Client: Which surface does my minibinder cover? The target is a small CPxCG-related zinc finger protein from Haloferax.

Target: MSKTSHPGHGRPGPEWRVSHRASRTDWSDTVERCAACRARVDMSEAHYQVLLERDIDKPGKITLERERVVFCDESCAAEWESTA

Starting binder: GPPHRFVVEVPESELSEAVVREFIREAVLWMMGHEGVTLSESIIQEVVEEAYRRIEGMSLREQLYASLAQAQEAAYEMVKRLRQ

Folding the sequences together gives this model.
């Protein structure tokens, strides 16, 4: 059973890698949902972001797909990453 | 809202400093759309130059892979500076 922000499937597949992790404050005045626990995340308060990246294999090209995932904190991100 | 996923692509033979700077710019714009932040064109260019300065010592391929993370960090620092 999946606890993700992507309806119909779990976290992005194993070909995705973490390219960046950062604690943030004062990011924006918007609200998002933690990908792990689904709690509301006030983006102006302390929260945590993870950037994911994968190569899309095309001859003679560098093609990168990137995705940003939001969490309440580093613990939520670690939990989310460990349930893959 | 803005898409959660963001794709960049370049033929390997056409990779250049200009392409890296363009990808940094696209990453800044993508993140601005997500966060509801509006920066002037001169400030966007300043963020792009700062992000590029942080990675200019890497190979062009490495620069491309680092571009999103450094665009995010430079944009975040600029937004925080403007709020002081």
């Amino acid at each position: 059973m999946s606890k993700t922000s992507h309806p119909g499937h779990g976290r992005p597949g194993p070909e995705w890698r973490v390219s960046h992790r950062a604690s943030r404050t004062d990011w924006s005045d918007t609200v998002e949902r933690c990908a792990a626990c689904r709690a509301r995340v006030d983006m102006s308060e302390a929260h945590y972001q993870v950037l994911l990246e994968r190569d899309i294999d095309k001859p003679g090209k560098i093609t990168l797909e990137r995705e940003r995932v939001v969490f309440c904190d580093e613990s939520c991100a670690a939990e989310w990453e460990s349930t893959a | 809202g803005p898409p959660h996923r963001f794709v960049v692509e370049v033929p390997e033979s056409e990779l250049s400093e200009a392409v890296v700077r363009e990808f940094i710019r696209e990453a800044v714009l993508w993140m601005m759309g997500h966060e509801g932040v509006t920066l002037s064109e001169s400030i966007i260019q300043e963020v792009v130059e700062e992000a590029y300065r942080r990675i200019e010592g890497m190979s062009l391929r490495e620069q491309l892979y680092a571009s999103l993370a450094q665009a995010q960090e430079a944009a975040y620092e600029m937004v925080k500076r403007l709020r002081q």

Consultant: It covers a face of the target's strands and the adjoining loops, using its own first strand and its first and third helices. The structures and binding effects here are computed, so treat them as plausible estimates rather than measurements. Each design is compared with the parent, the best one so far.

Client: Is Q72K a gain-of-affinity replacement?

Consultant: No, predicted affinity falls. In the binder's third helix, Q72 rests against target R24 and L51, whereas lysine keeps only L51. A positive charge is probably unwelcome so near an arginine.

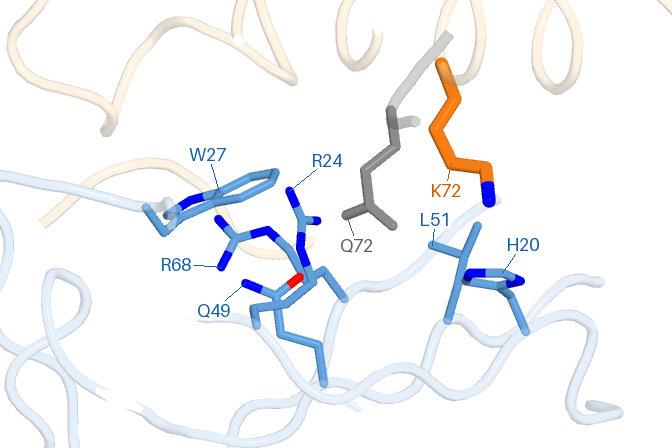
Q72K with target R24, Q49 and L51, showing the old side chain in gray, the new in orange and target residues in blue. Each close-up shows one of several predicted models, with close polar atoms joined by dashes; the text goes by what most predictions agree on, which may be fewer bonds.

Client: With Y76R, would the binder hold the target more firmly?

Consultant: No, less firmly, according to the prediction. Y76, in the third helix, lies against target R24 and W27 and hydrogen-bonds to T25. Arginine trades these for contact with target H20 and brings a like charge close to R24. Either the lost contacts or repulsion could be responsible.

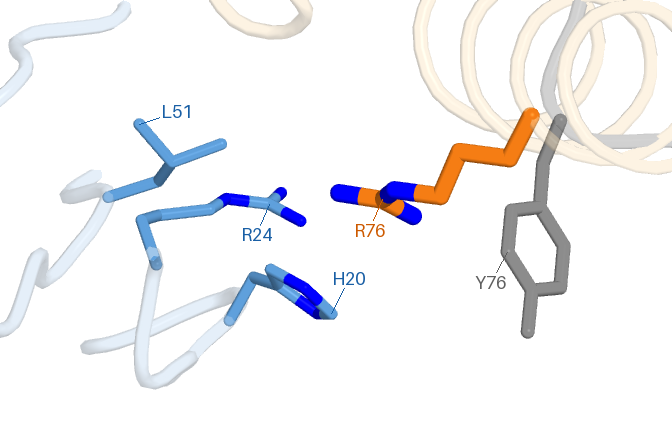
Y76R near target H20, R24 and L51, with the old binder laid onto the new pose.

Client: If I dropped A27L from the panel, would I miss a better binder?

Consultant: Yes, keep it; it is predicted to bind better. A27, in the first helix, has no steady target contact, while leucine reaches target R66. The longer nonpolar side chain may fill space beside the arginine's hydrocarbon stem. This design becomes the parent.

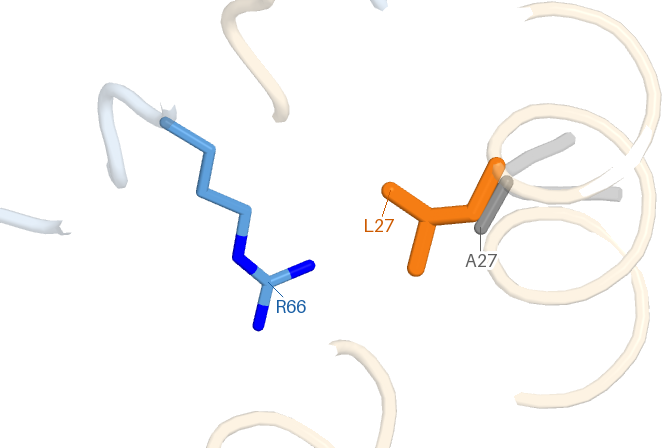
A27L beside target R66.

Client: How is binding affected by L68V?

Consultant: Negatively, in the prediction. From the third helix, L68 touches target L51 and R66. Valine loses L51, and neighboring binder S67 loses its hydrogen bond to R66. Valine is also nonpolar, but seems too short to span this spot.

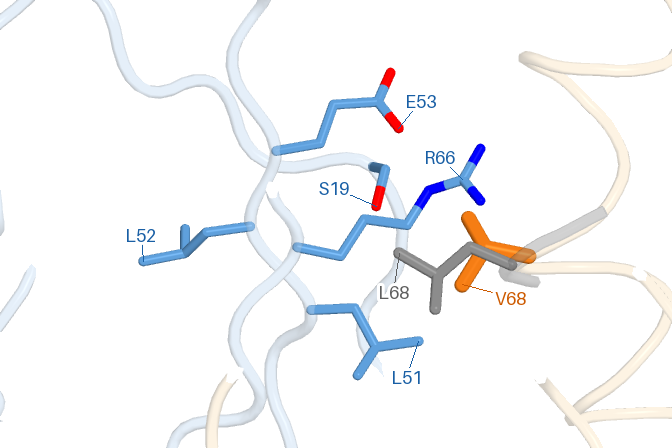
L68V with target L51, E53 and R66.

Client: Tell me whether the F6V design gains or loses affinity.

Consultant: Neither; predicted affinity is about unchanged. This position in the binder's first strand pairs with target R66 through backbone hydrogen bonding, which valine preserves. The aromatic ring appears dispensable, though the parent keeps F6.

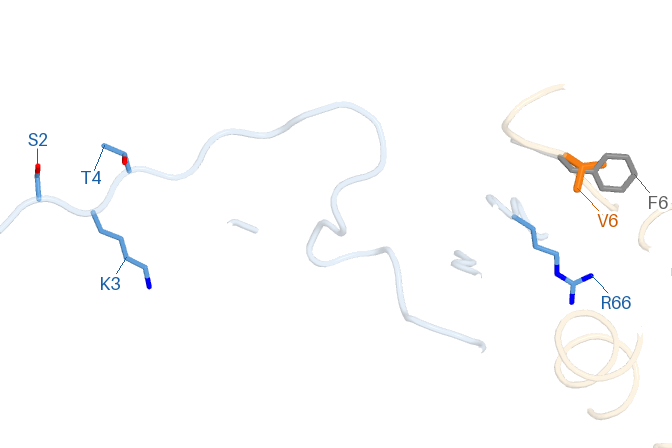
F6V with target S2, K3, T4 and R66.

Client: Is binding impaired by L64Q?

Consultant: Yes, it is predicted to be severely impaired. Binder L64, in the third helix, nestles against target I62 and the target's own L64, while its backbone hydrogen-bonds to target R66. With glutamine the binder cannot be placed reliably, so its new contacts are unknown. A polar amide probably suits this nonpolar patch poorly.

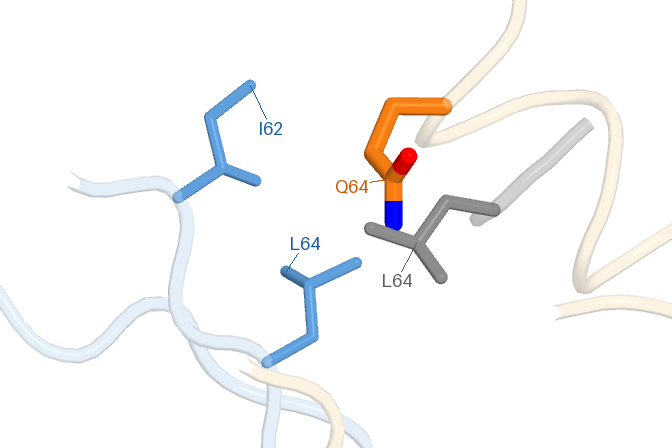
Binder L64Q with target I62 and L64.

Client: Does P2W bring a gain in affinity?

Consultant: No, computed affinity stays about the same. P2, in a loop at the binder's start, only grazes target E32, and tryptophan finds no lasting partner. Extra bulk seems to offer little at this edge, and the parent stands.

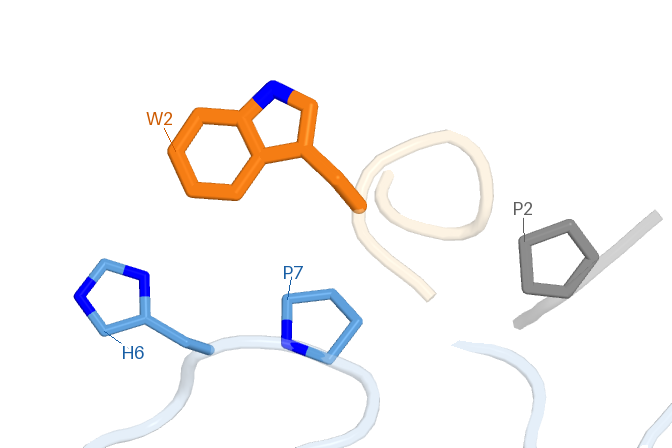
P2W near target H6 and P7, with the old binder laid onto the new pose.

Client: Would Y76E give a firmer hold on the target?

Consultant: No, a weaker hold is expected. Glutamate forms a salt bridge with target R24 and a hydrogen bond to H20, but gives up tyrosine's contacts with T25 and W27. The binder also shifts, and its L27 leaves target R66. Since both charges fare worse here, tyrosine's ring and hydroxyl probably matter more than charge pairing.

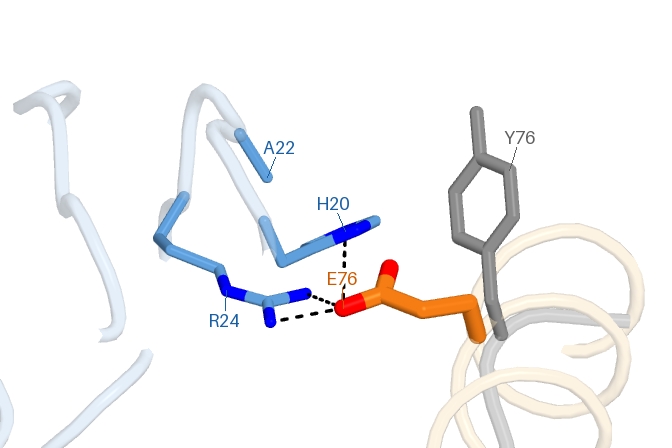
Y76E near target H20, A22 and R24, with the old binder laid onto the new pose.

Client: Would leaving out V8K mean missing a better binder?

Consultant: No, drop it; predicted binding declines sharply. V8, in the first strand, both pairs with the backbone of target L64 and packs against that residue. Lysine keeps the pairing but loses the packing, and binder R5 and E9 lose some contacts too. A charge beside this nonpolar patch may unsettle the strand.

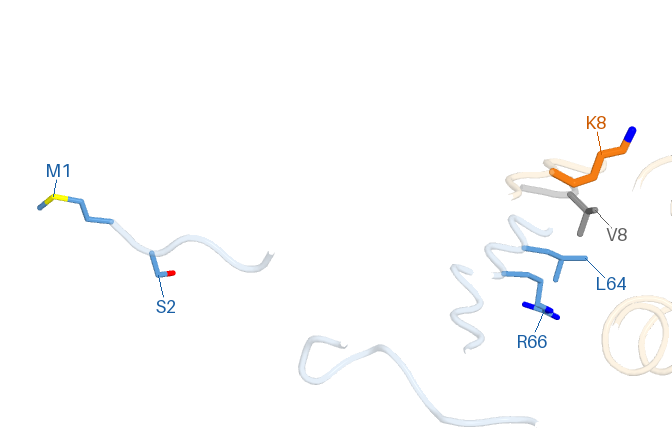
V8K with target M1, S2, L64 and R66.

Client: What does E9W do to binding?

Consultant: It weakens predicted binding greatly. E9, in the same strand, forms salt bridges with target K58 and K61 and a hydrogen bond to T63. Tryptophan lies against target M1, K61 and T63 but makes none of those polar bonds. Their loss, the ring's bulk, or both may explain the decline.

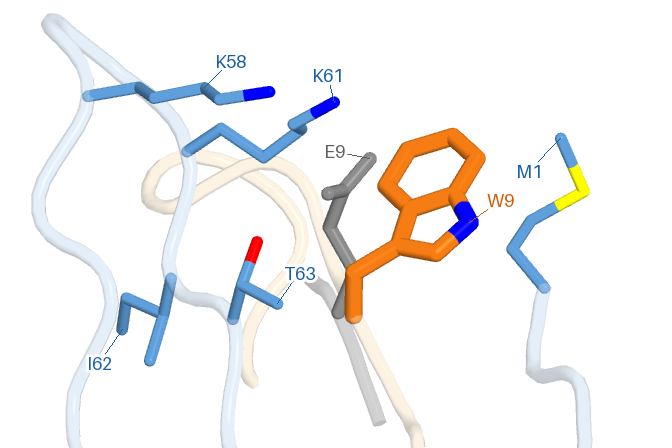
E9W with target M1, K58, K61 and T63.

Client: Does the E73R design gain or lose affinity?

Consultant: It loses a great deal of predicted affinity. E73, in the third helix, hydrogen-bonds to target H20 and forms a salt bridge with R24. Arginine keeps no steady target contact, and the binder shifts. Reversing the charge plausibly turns attraction to R24 into repulsion.

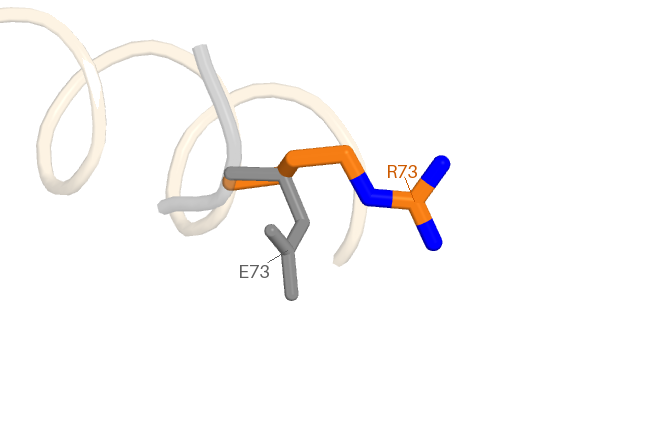
E73R with the old binder laid onto the new pose and no target residue close enough to draw.

Client: Does F6Y impair binding?

Consultant: No, modelled binding is roughly preserved. Tyrosine keeps phenylalanine's backbone pairing with target R66, and its hydroxyl adds no target contact. Elsewhere, binder H4 gains a backbone bond to target R68, while binder S67 loses its bond to R66. The parent stays.

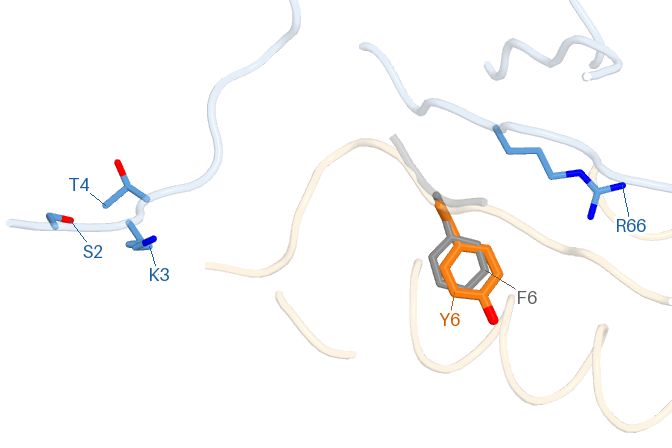
F6Y with target S2, K3, T4 and R66.

Client: Is F6I a gain-of-affinity replacement?

Consultant: Yes, predicted affinity improves. Isoleucine makes the same backbone pairing with target R66, so the contacts do not explain the gain. Side chains branched near the backbone generally suit strands, but valine shares that feature and brings no benefit. F6I joins A27L in the parent.

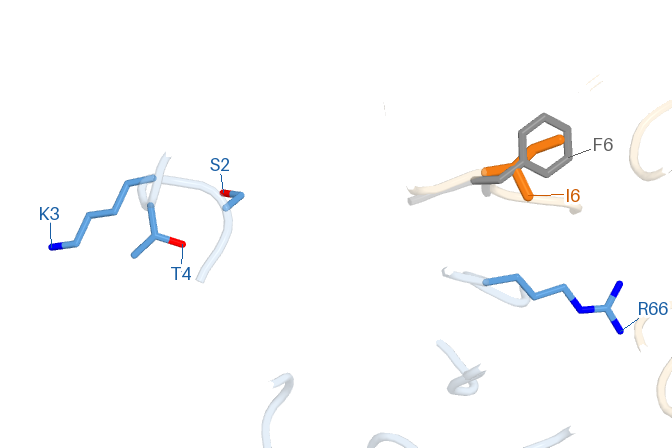
F6I with target S2, K3, T4 and R66.

Client: Would the binder hold on more firmly with R61L?

Consultant: No, it is expected to hold about as firmly as before. R61, in the third helix, leans on target I62, which leucine only brushes. Neither that contact nor the charge appears decisive, and the parent keeps R61.

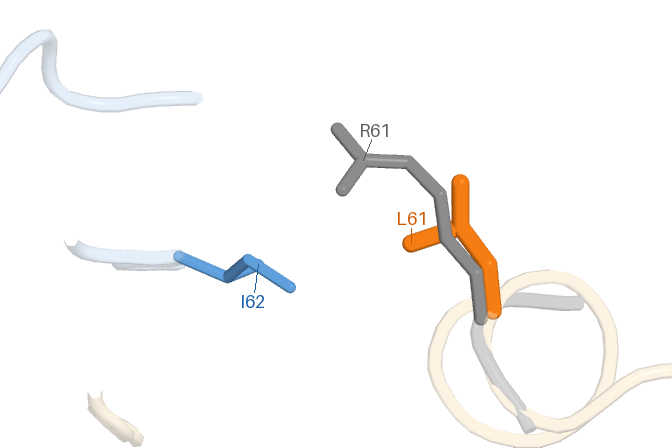
R61L beside target I62.

Client: If I skipped E73T, would I overlook a better binder?

Consultant: No, predicted binding falls steeply. Threonine loses glutamate's bonds to target H20 and R24, and binder Q72 also loses a hydrogen bond to R24. Because a neutral residue fares badly too, repulsion alone cannot explain this position. Glutamate's reach and negative charge probably contribute directly.

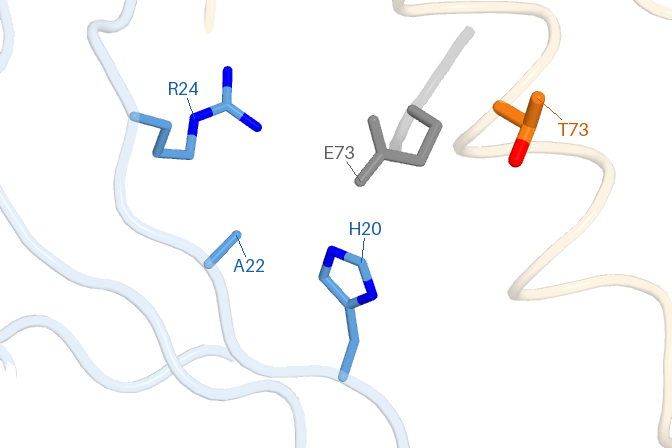
E73T with target H20, A22 and R24.

Client: How is binding affected by E35M?

Consultant: Positively, by the prediction. E35, in the first helix, touches target W27, hydrogen-bonds to S28 and T30 and forms a salt bridge with R68, but sits near the target's negatively charged E32. Methionine keeps only W27, while binder M31 and H34 gain contacts with that tryptophan. Closer packing around the ring and relief from repulsion may outweigh the lost polar bonds. E35M is carried into the parent.

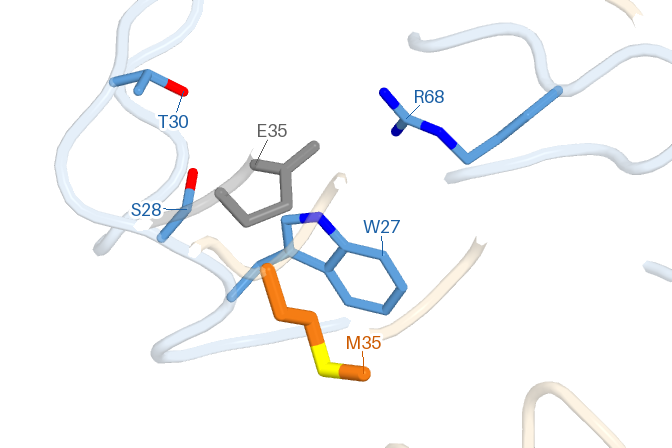
E35M with target W27, S28, T30 and R68.

Client: Tell me whether E9Q gains or loses affinity.

Consultant: Neither; computed affinity is about the same, so the parent keeps E9. Glutamine gives up the salt bridges to target K58 and K61, yet hydrogen-bonds to K61 and T63 and still lies against both. Taken with E9W, this suggests that size and hydrogen bonding matter more here than charge.

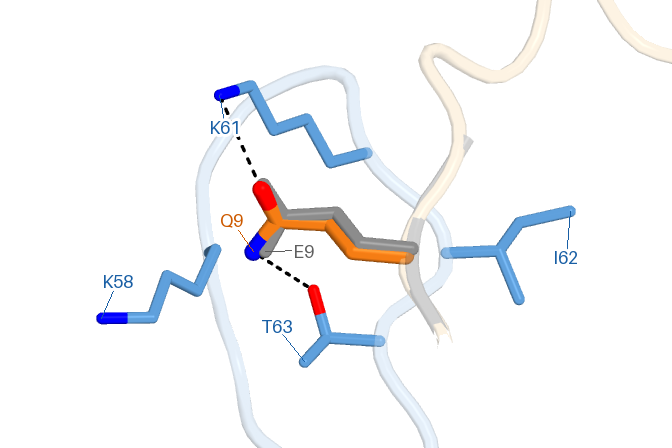
E9Q with target K58, K61 and T63.

Client: Which design comes out best overall?

Consultant: The one carrying F6I+A27L+E35M. It is predicted to bind far better than the start, with a confidently modelled interface.

Its sequence: GPPHRIVVEVPESELSEAVVREFIRELVLWMMGHMGVTLSESIIQEVVEEAYRRIEGMSLREQLYASLAQAQEAAYEMVKRLRQ

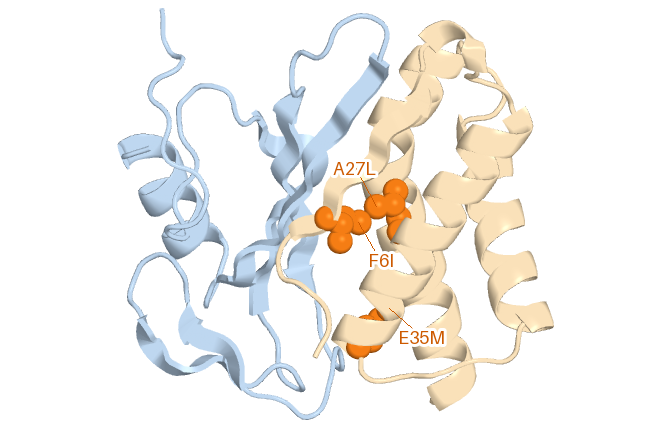
The whole final complex, with the target in pale blue, the binder in pale orange and the F6I+A27L+E35M side chains as orange spheres.

Client: So what does this target want from a binder?

Consultant: The predictions favor a first strand whose backbone pairs with target I62, L64 and R66. Along that binder strand, isoleucine does best of the residues tried at position 6, position 8 prefers nonpolar valine to lysine, and position 9 accepts glutamate or glutamine facing target K61 and T63.

In the binder's first helix, they favor nonpolar side chains with some reach: L27 against target R66 and M35 against target W27. In the third helix, they favor binder L64 on target I62 and L64, and binder L68 spanning target L51 and R66. Around target R24, the preferred binder residues are neutral Q72, acidic E73, which also bonds to target H20, and aromatic Y76, which also reaches target T25 and W27.

Binder positions 2 and 61 tolerate the replacements tried. The predictions argue against polar or charged residues at 8 and 64, a bulky ring at 9, a shorter side chain at 68, positive charge at 72, 73 or 76, and giving up either the glutamate at 73 or the tyrosine at 76.